Designing a minibinder against a response regulatory domain

The target is a response regulatory domain-containing protein from Actinomycetota.

Target sequence: MARILIADDSETITTLLATALQSSGYEVEVATDGNQAYQMGLESEHDLAILDQLMPGLLGLEVIDRWREAGIETPVIILTGVDDERTAVESLDRGAVDFVRKPFRLPELMARIRQRI

Starting binder sequence: MSFIEMLLDNLVDMGPKDNEKEFSELKFYLDLDEFEEILKAARVLKKRRKKEVKEAEKEDPESEETKKIKRDIKNLKNIIRYAEDLIEELKSQ

Structure prediction before any mutation:
């Protein structure tokens, strides 16, 4: 059973994603800020992490940086806000395996998740 | 249990103060049909919880079970109201 970490400070987004992932048979852990996401990625292994870029504490890309410094190679999909195409693309240069703009279509995001596990 | 039913259960557990914010954000992720499904499911669940609270109150009106059912009913009233308002908004577009 694949284990997925979700990090987003929106309870709406985390509830929506966790519900969809759990109904698809994934095991899900949820962080509500970047510091918690970083610590959870140290404390257990995940097959994929879905990190919001803008959240309290560490930004999503900073979580990636910190994980790589600690030897954690968890694949990451970055969720980004609207109209920051350059930052979204730069996510790939900084070690994300994909990025998805918010608001996203659940079926499309679920397909990208399946591809990266 | 369906995705919509699971989502509704989670929304009920989140509490009433977050419902307005949640629906204002959810409208970007769900379509009209999905909100109509939420509304239908919420009405069914509220009706069931109202029957349950009458029985729970006969046993112990101050039990934690009775208090939880009352909170669920209050949350469901809010969810129903926000879903109705959003559905009307989406239909008017």
């Amino acid at each position: 059973m694949a284990r997925i970490l979700i990090a987003d400070d929106s309870e709406t987004i985390t509830t929506l994603l966790a519900t969809a992932l759990q109904s698809s048979g994934y095991e899900v852990e949820v962080a509500t800020d970047g510091n918690q996401a970083y610590q959870m990625g140290l404390e257990s292994e995940h097959d994929l992490a879905i990190l919001d870029q803008l959240m309290p504490g560490l930004l999503g890309l900073e979580v990636i940086d910190r994980w790589r410094e600690a030897g954690i190679e968890t694949p990451v999909i970055i969720l980004t806000g609207v109209d920051d195409e350059r930052t979204a693309v730069e996510s790939l240069d900084r070690g994300a395996v994909d990025f998805v703009r918010k608001p996203f279509r659940l079926p499309e995001l679920m397909a990208r998740i399946r591809q990266r596990i | 249990m369906s995705f919509i039913e699971m989502l509704l259960d989670n929304l009920v557990d989140m509490g009433p103060k977050d419902n307005e914010k949640e629906f204002s954000e959810l409208k970007f992720y769900l379509d009209l049909d999905e909100f109509e499904e939420i509304l239908k499911a919420a009405r069914v669940l509220k009706k069931r919880r109202k029957k349950e609270v009458k029985e729970a109150e006969k046993e112990d009106p101050e039990s934690e079970e009775t208090k939880k059912i009352k909170r669920d009913i209050k949350n469901l009233k809010n969810i129903i109201r926000y879903a109705e308002d959003l559905i009307e908004e989406l239909k008017s577009q």

Every structure and outcome described here is a computed prediction, and none has been measured in an experiment.

The first step is the swap D18I. Benchmarked against the starting design, the variant ranks higher for predicted binding. D18, in a binder loop, holds a negative charge close to the target's E11, which is also negative. Isoleucine removes that charge and rests against E11, probably trading a repulsion for a useful contact. The binder's E22 also loses its proximity to E11 and gains a backbone hydrogen bond with target T12. This variant becomes the working design.

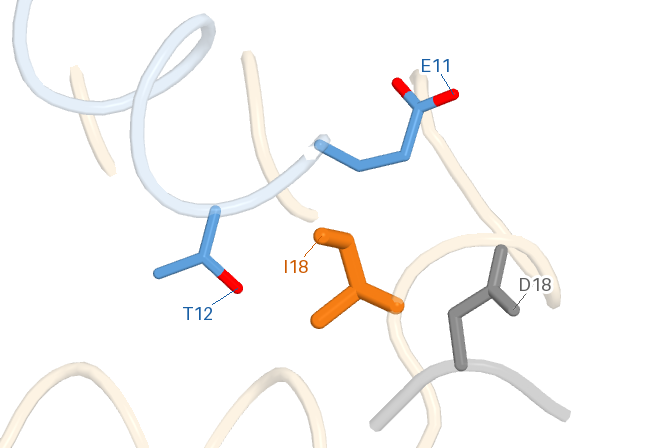
D18I beside target E11 and T12, with the old side chain in gray, the new one in orange and target residues in blue. Each close-up shows one of several predicted models, with close polar atoms joined by dashes; some don't hold up in repeat predictions, and the text doesn't count them.

With M14Q + I18T + Y29F, predicted binding suffers greatly. Q14, in the binder's first helix, adds a hydrogen bond to target T15, but T18 leaves target E11 and only grazes T12. In the second helix, F29 lacks the tyrosine hydroxyl and loses target P103 while keeping I13, L16 and F104. Either loss could matter, and this step cannot separate them. The working design stays as it is.

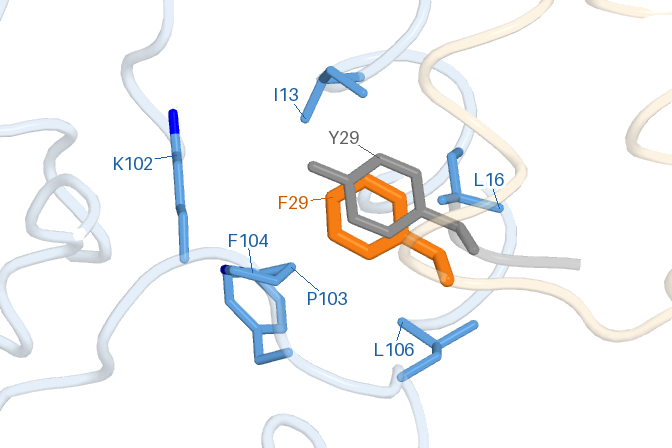
Y29F among target I13, L16, K102, P103, F104 and L106.

Introduce E25D + L26I + F28D, all in the second helix, and the result is a decline in predicted binding. The shorter D25 gives up the hydrogen bond and packing that E25 has with target T12. I26, branched closer to the backbone than leucine, keeps target T12 but loses L16. D28 still meets target P103, though a carboxylate is generally a poorer partner for proline than an aromatic ring is. None of these swaps is kept.

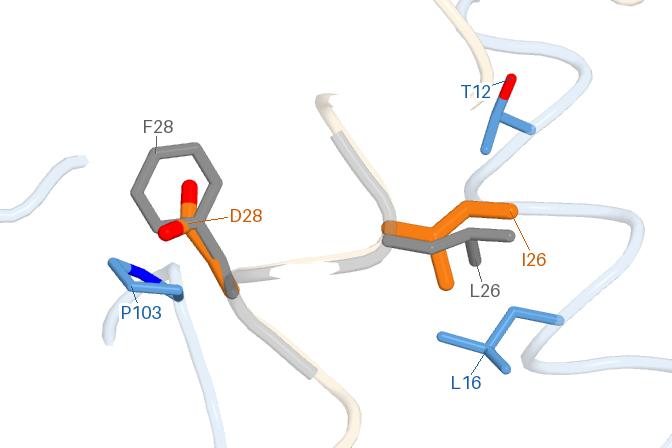
L26I and F28D with target T12, L16 and P103.

Set against the working design, F3T + E22T + E25H ranks far lower for predicted binding. Before the swaps, F3 in the first helix lies against target T19, A20 and L106, while the binder's E22 and E25 both hydrogen-bond to target T12. Afterward the binder cannot be placed reliably, so its new contacts are unknown. Disturbing both helices at once may leave too little to hold it in position.

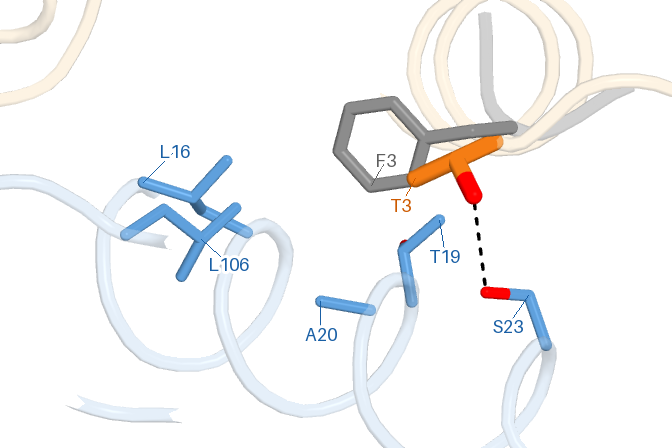
F3T with target L16, T19, A20, S23 and L106.

In the case of F3V + N10E + I18E, modelled binding suffers badly, and again no dependable placement emerges. Valine offers much less nonpolar surface than the F3 ring. N10E replaces an amide that hydrogen-bonds to target T19, and I18E returns a negative charge to the position that faces target E11. Each is a plausible liability, and all are discarded.

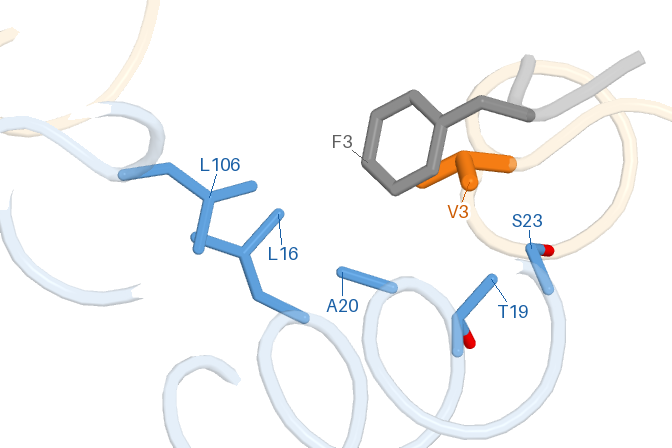
F3V with target L16, T19, A20, S23 and L106.

Make the single swap F23V and predicted binding declines. Neither residue has a lasting contact with the target from this second-helix position, and the only contact change is that binder M14 now meets target T15. The contacts do not explain the result. One possibility is that the large ring supports the binder's own fold, and the working design retains it.

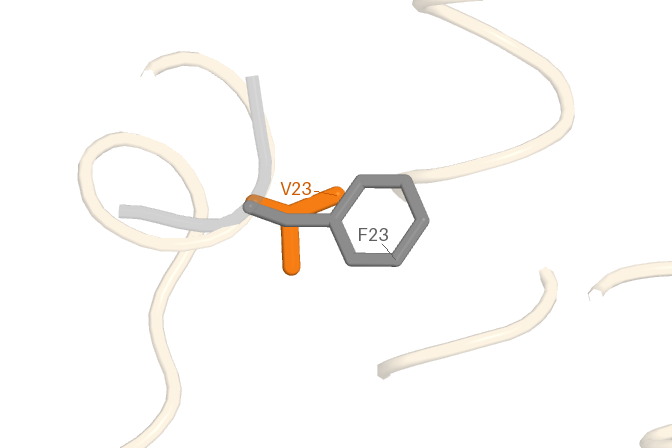
F23V on the binder, with no target residue near enough to draw.

Compared with the working design, F3L + E25K + L26Q ranks far lower for computed binding. L3 keeps target T19 and A20 but no longer reaches L106. K25 trades the hydrogen bond to target T12 for contact with I13, and polar Q26 loses target L16. A new salt bridge between binder K17 and target E11 does not rescue the variant, which suggests that covering the target's leucines matters more.

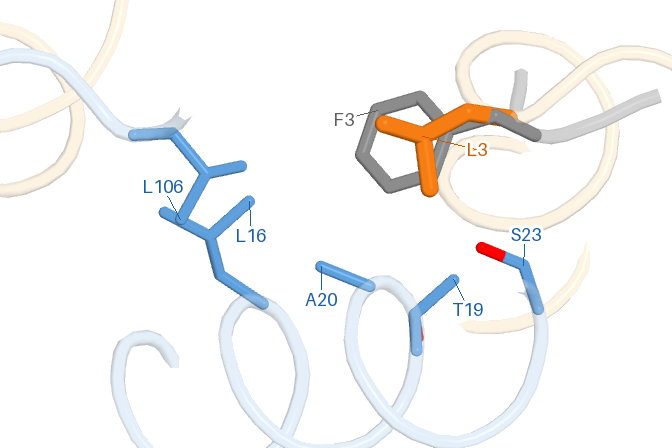
F3L with target L16, T19, A20, S23 and L106.

With M6Q + M14L + E22S, predicted binding improves. Where M6 lies against target Q22 and S23, Q6 only brushes T19 and S23. L14 keeps target E11 and adds T15, whose methyl group suits a nonpolar neighbor. S22 preserves a hydrogen bond to target T12 while removing an acid from the region of E11. Elsewhere, binder K17 forms a salt bridge with target E11, and binder F28 reaches target V82. No single swap can take the credit, and all three enter the working design.

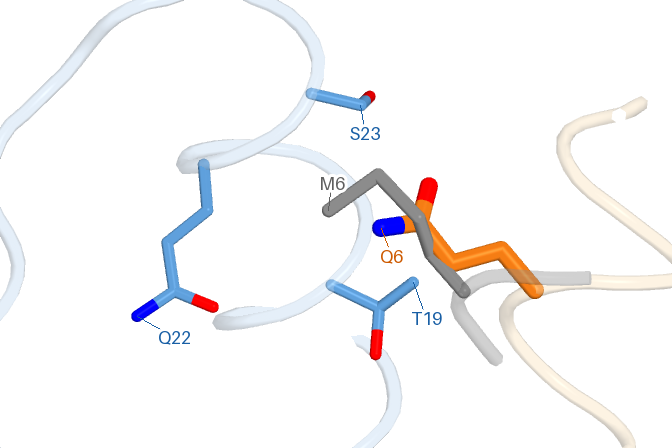
M6Q with target T19, Q22 and S23.

Introduce L14F and what follows is a steep decline in predicted binding. The ring still touches target E11 but loses T15. Although some contacts appear elsewhere, binder F3 loses target L106 and binder K17 loses its salt bridge. Since methionine and leucine are both accommodated here, the rigid ring may be too bulky and shift the first helix. L14 stays.

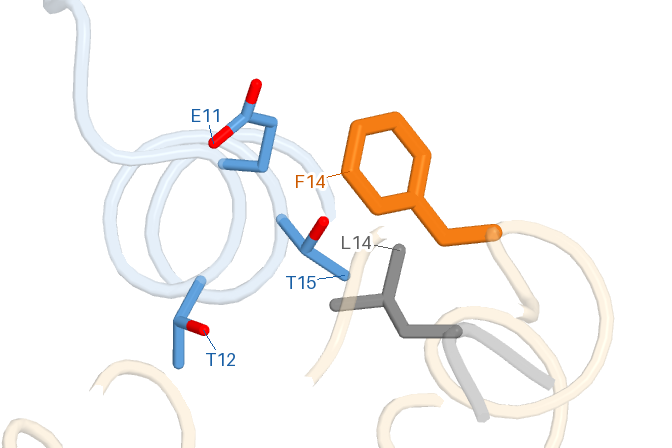
L14F with target E11, T12 and T15.

Benchmarked against the working design, F3L + N10H + S22M ranks far lower for predicted binding. L3 keeps target T19 and A20 but loses L16 and L106. H10 and M22 still touch target T19 and T12 respectively, but without the hydrogen bonds of the residues they replace. Nonpolar coverage and polar pairing are lost together, so the cost cannot be assigned to one swap.

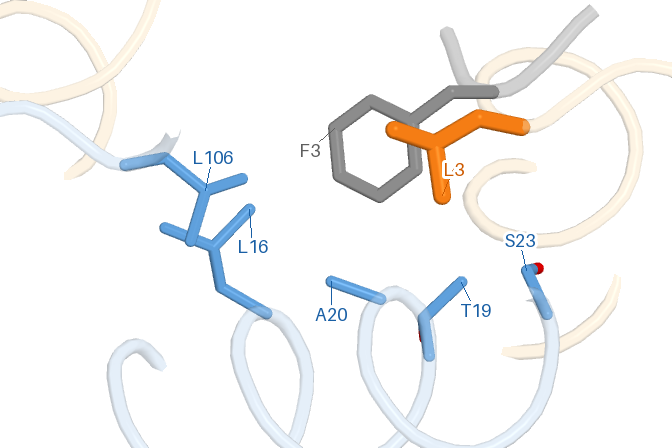
F3L alongside target L16, T19, A20, S23 and L106.

As for E25I + A41S + S92A, modelled binding improves. Binder E25, which at this stage hydrogen-bonds to target S10 and touches I13, gives way to an isoleucine resting on T12. Binder Y29 regains target P103, and binder S22 now bonds to T12 through the backbone. Positions 41 and 92, in the third and fourth helices, make no persistent target contact before or after. Nonpolar packing by I25 is therefore the most direct explanation, though it is not tested alone. All three swaps are carried forward.

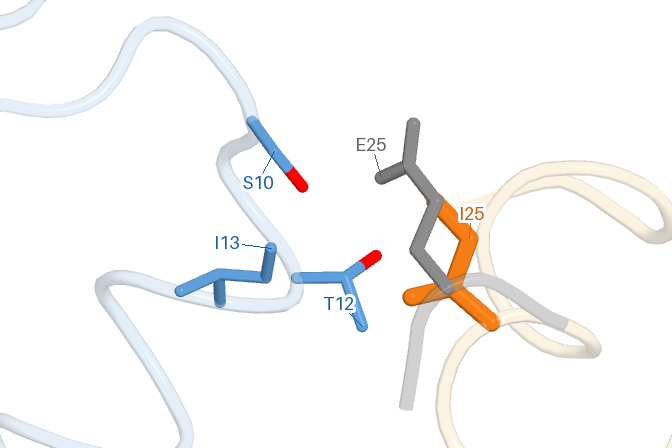
E25I with target S10, T12 and I13.

Apply F23V to this new working design and the result is a large drop in predicted binding. F23 now just grazes target T12, and valine loses that touch, with no other change in contacts. So faint a contact hardly accounts for so large an effect. A role for the ring in bracing the second helix seems more likely.

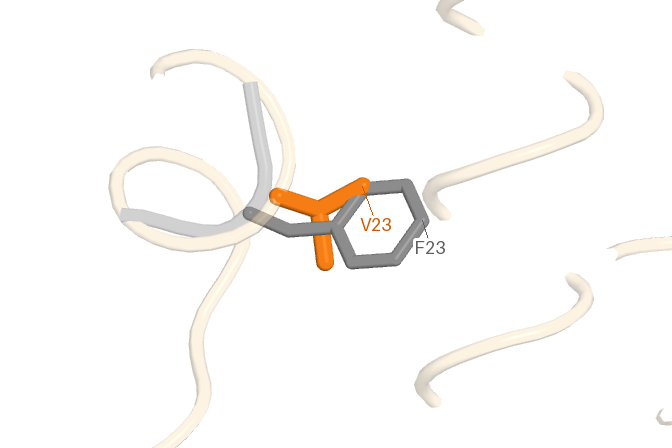
F23V, with no target residue within drawing range.

Against the working design, Y29W ranks far lower for computed binding. Y29 sits on target L16, P103 and F104. Tryptophan keeps L16 and F104, adds target I13, L17, L106 and L109, and makes a backbone hydrogen bond with R105. However, it leaves P103, and the binder's S22 and I25 both lose their hold on target T12. The larger ring may gain its place by levering the rest of the helix away, so more contacts at one residue need not make a better interface. Y29 stays.

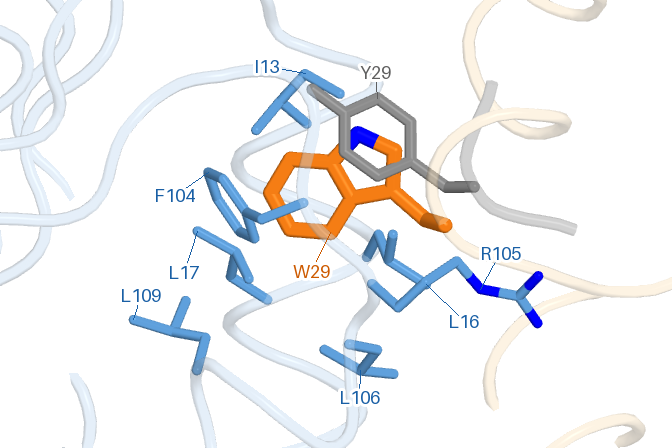
Y29W among target I13, L16, L17, F104, R105, L106 and L109.

With L26F, predicted binding suffers. Phenylalanine touches target T12 and L16 just as leucine does. Around it, binder L7 loses target L16, while binder L11 and I18 gain target T15 and E11 respectively. These mixed changes give no clear cause, though the ring may crowd L7 away from the target leucine they share. L26 is retained.

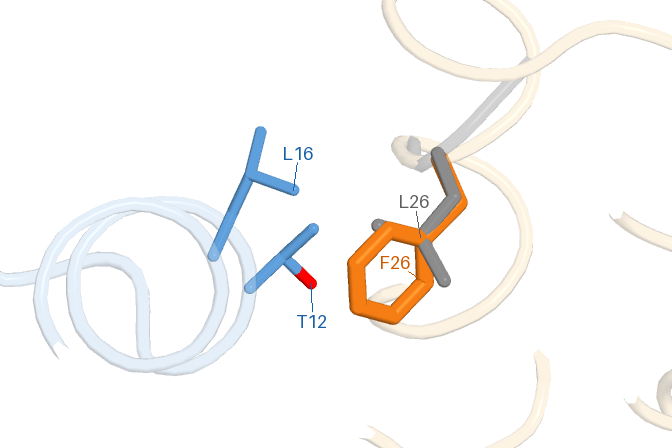
L26F with target T12 and L16.

Introduce G15M + F23V + E55K and expected binding declines. In the binder's loop, M15 reaches target E11 and T12, where glycine has no lasting contact. Meanwhile binder L14 loses E11, binder L26 loses target L16, and V23 lacks the ring's faint touch on T12. Position 55, in the third helix, stays out of the interface. F23V is unfavorable alone, so the value of M15 remains unknown, and the set is dropped.

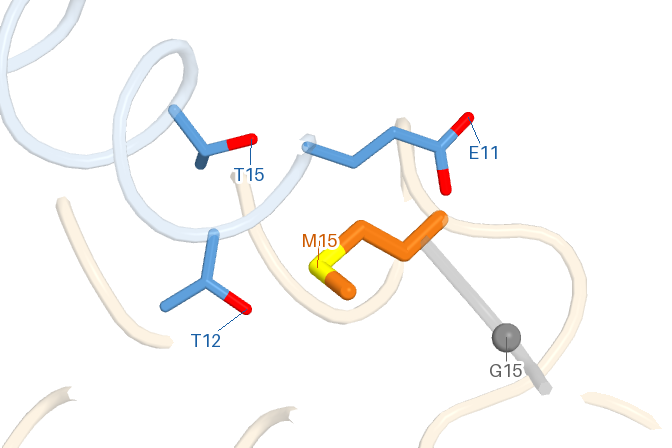
G15M with target E11, T12 and T15, the old binder overlaid on the new pose.

Compared with the working design, F23V + S24Q + E84K ranks lower for predicted binding. Position 24 in the second helix and position 84 in the fourth have no stable target contact in either form. Target T12 loses both its light touch from binder F23 and its backbone hydrogen bond with binder S22. This fits a less well supported second helix, although the parts played by the other swaps are unresolved.

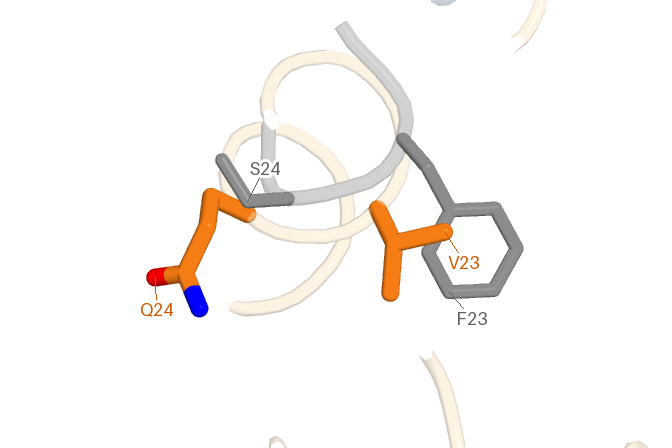
F23V and S24Q, with no target residue close enough to show.

In the case of S2T + E20F + F23V, computed binding suffers heavily. Neither position 2, near the binder's N-terminus, nor position 20, in the second helix, engages the target before or after. V23 grazes target T12 much as F23 does, but binder I25 loses its packing there. Because the light touch at position 23 survives, it is probably not what makes phenylalanine valuable.

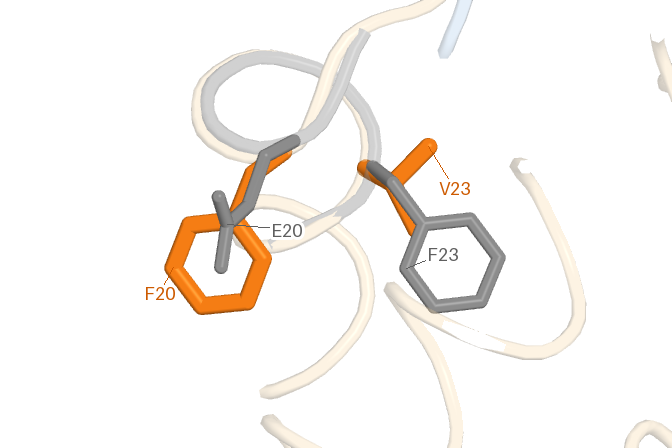
F23V and E20F, with no target residue near enough to draw.

Make the swaps P16H + F23V + Y82F and what follows is a sharp decline in predicted binding. Binder positions 16 and 82 remain out of contact, and only the faint touch between position 23 and target T12 disappears. The contacts leave the size of the drop unexplained. Losing a rigid loop proline and a fourth-helix hydroxyl along with the F23 ring could unsettle the binder itself.

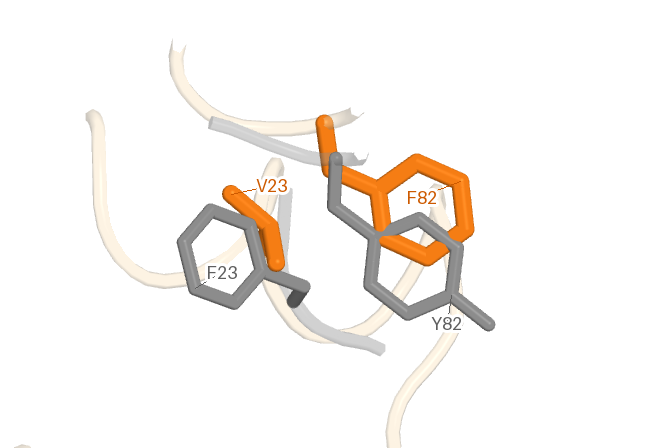
F23V and Y82F, with no target residue within drawing range.

Benchmarked against the working design, L11P ranks far lower for predicted binding. Binder L11 only brushes target T15, yet the proline variant cannot be placed on the target with confidence. Proline lacks the backbone amide hydrogen that a helix needs, so it probably distorts the first helix, which carries the binder's F3, L7, N10 and L14. The swap is not kept.

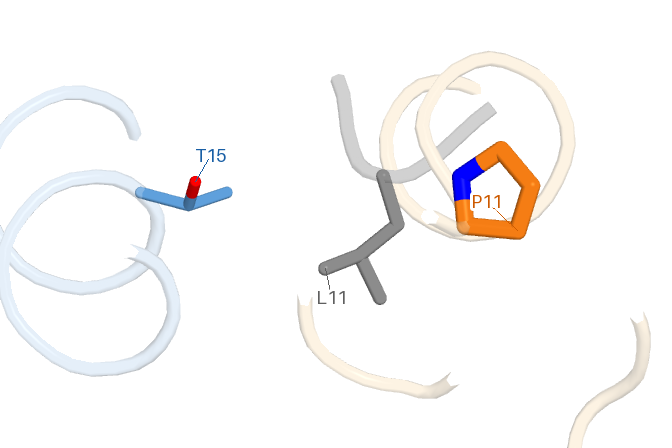
L11P with target T15.

The best design overall is the working design reached with E25I + A41S + S92A. In full it carries M6Q + M14L + D18I + E22S + E25I + A41S + S92A. It ranks far above the start for predicted binding, and its interface is modelled with confidence.

Final binder sequence: MSFIEQLLDNLVDLGPKINEKSFSILKFYLDLDEFEEILKSARVLKKRRKKEVKEAEKEDPESEETKKIKRDIKNLKNIIRYAEDLIEELKAQ

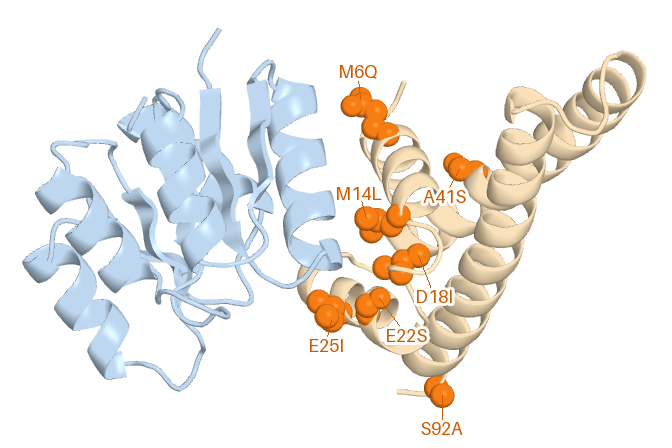
The whole final complex, with the target in pale blue, the binder in pale orange and side chains that differ from the start as orange spheres.

The predictions favor a binder that lays two helices over the target's helical stretch from E11 to S23 and its loop at P103 and F104. Nonpolar side chains carry most of this interface. Binder F3 covers target T19 and A20, and binder L7 covers T15, L16 and T19. Binder I25 and L26 meet target T12, with L26 also reaching L16. The binder's aromatic F28 and Y29 sit on target P103, and Y29 extends to L16 and F104.

Around these, the favored design places hydrogen bonds from binder Q6 to target S23, from binder N10 to target T19, and from binder S22 to target T12 through the backbone. Near target E11, the predictions prefer aliphatic or positive binder residues, as in L14, I18 and K17, and disfavor an acid at position 18.

The clearest things to avoid in the binder are phenylalanine at 14 or 26, tryptophan at 29, proline at 11 and valine at 23, each of which lowers predicted binding on its own. Every variant with a smaller residue in place of F3 also fares much worse, though always in company with other swaps. On these predictions, the target wants closely fitted nonpolar side chains, little negative charge near its E11, and intact binder helices, with F23 kept even though it scarcely meets the target.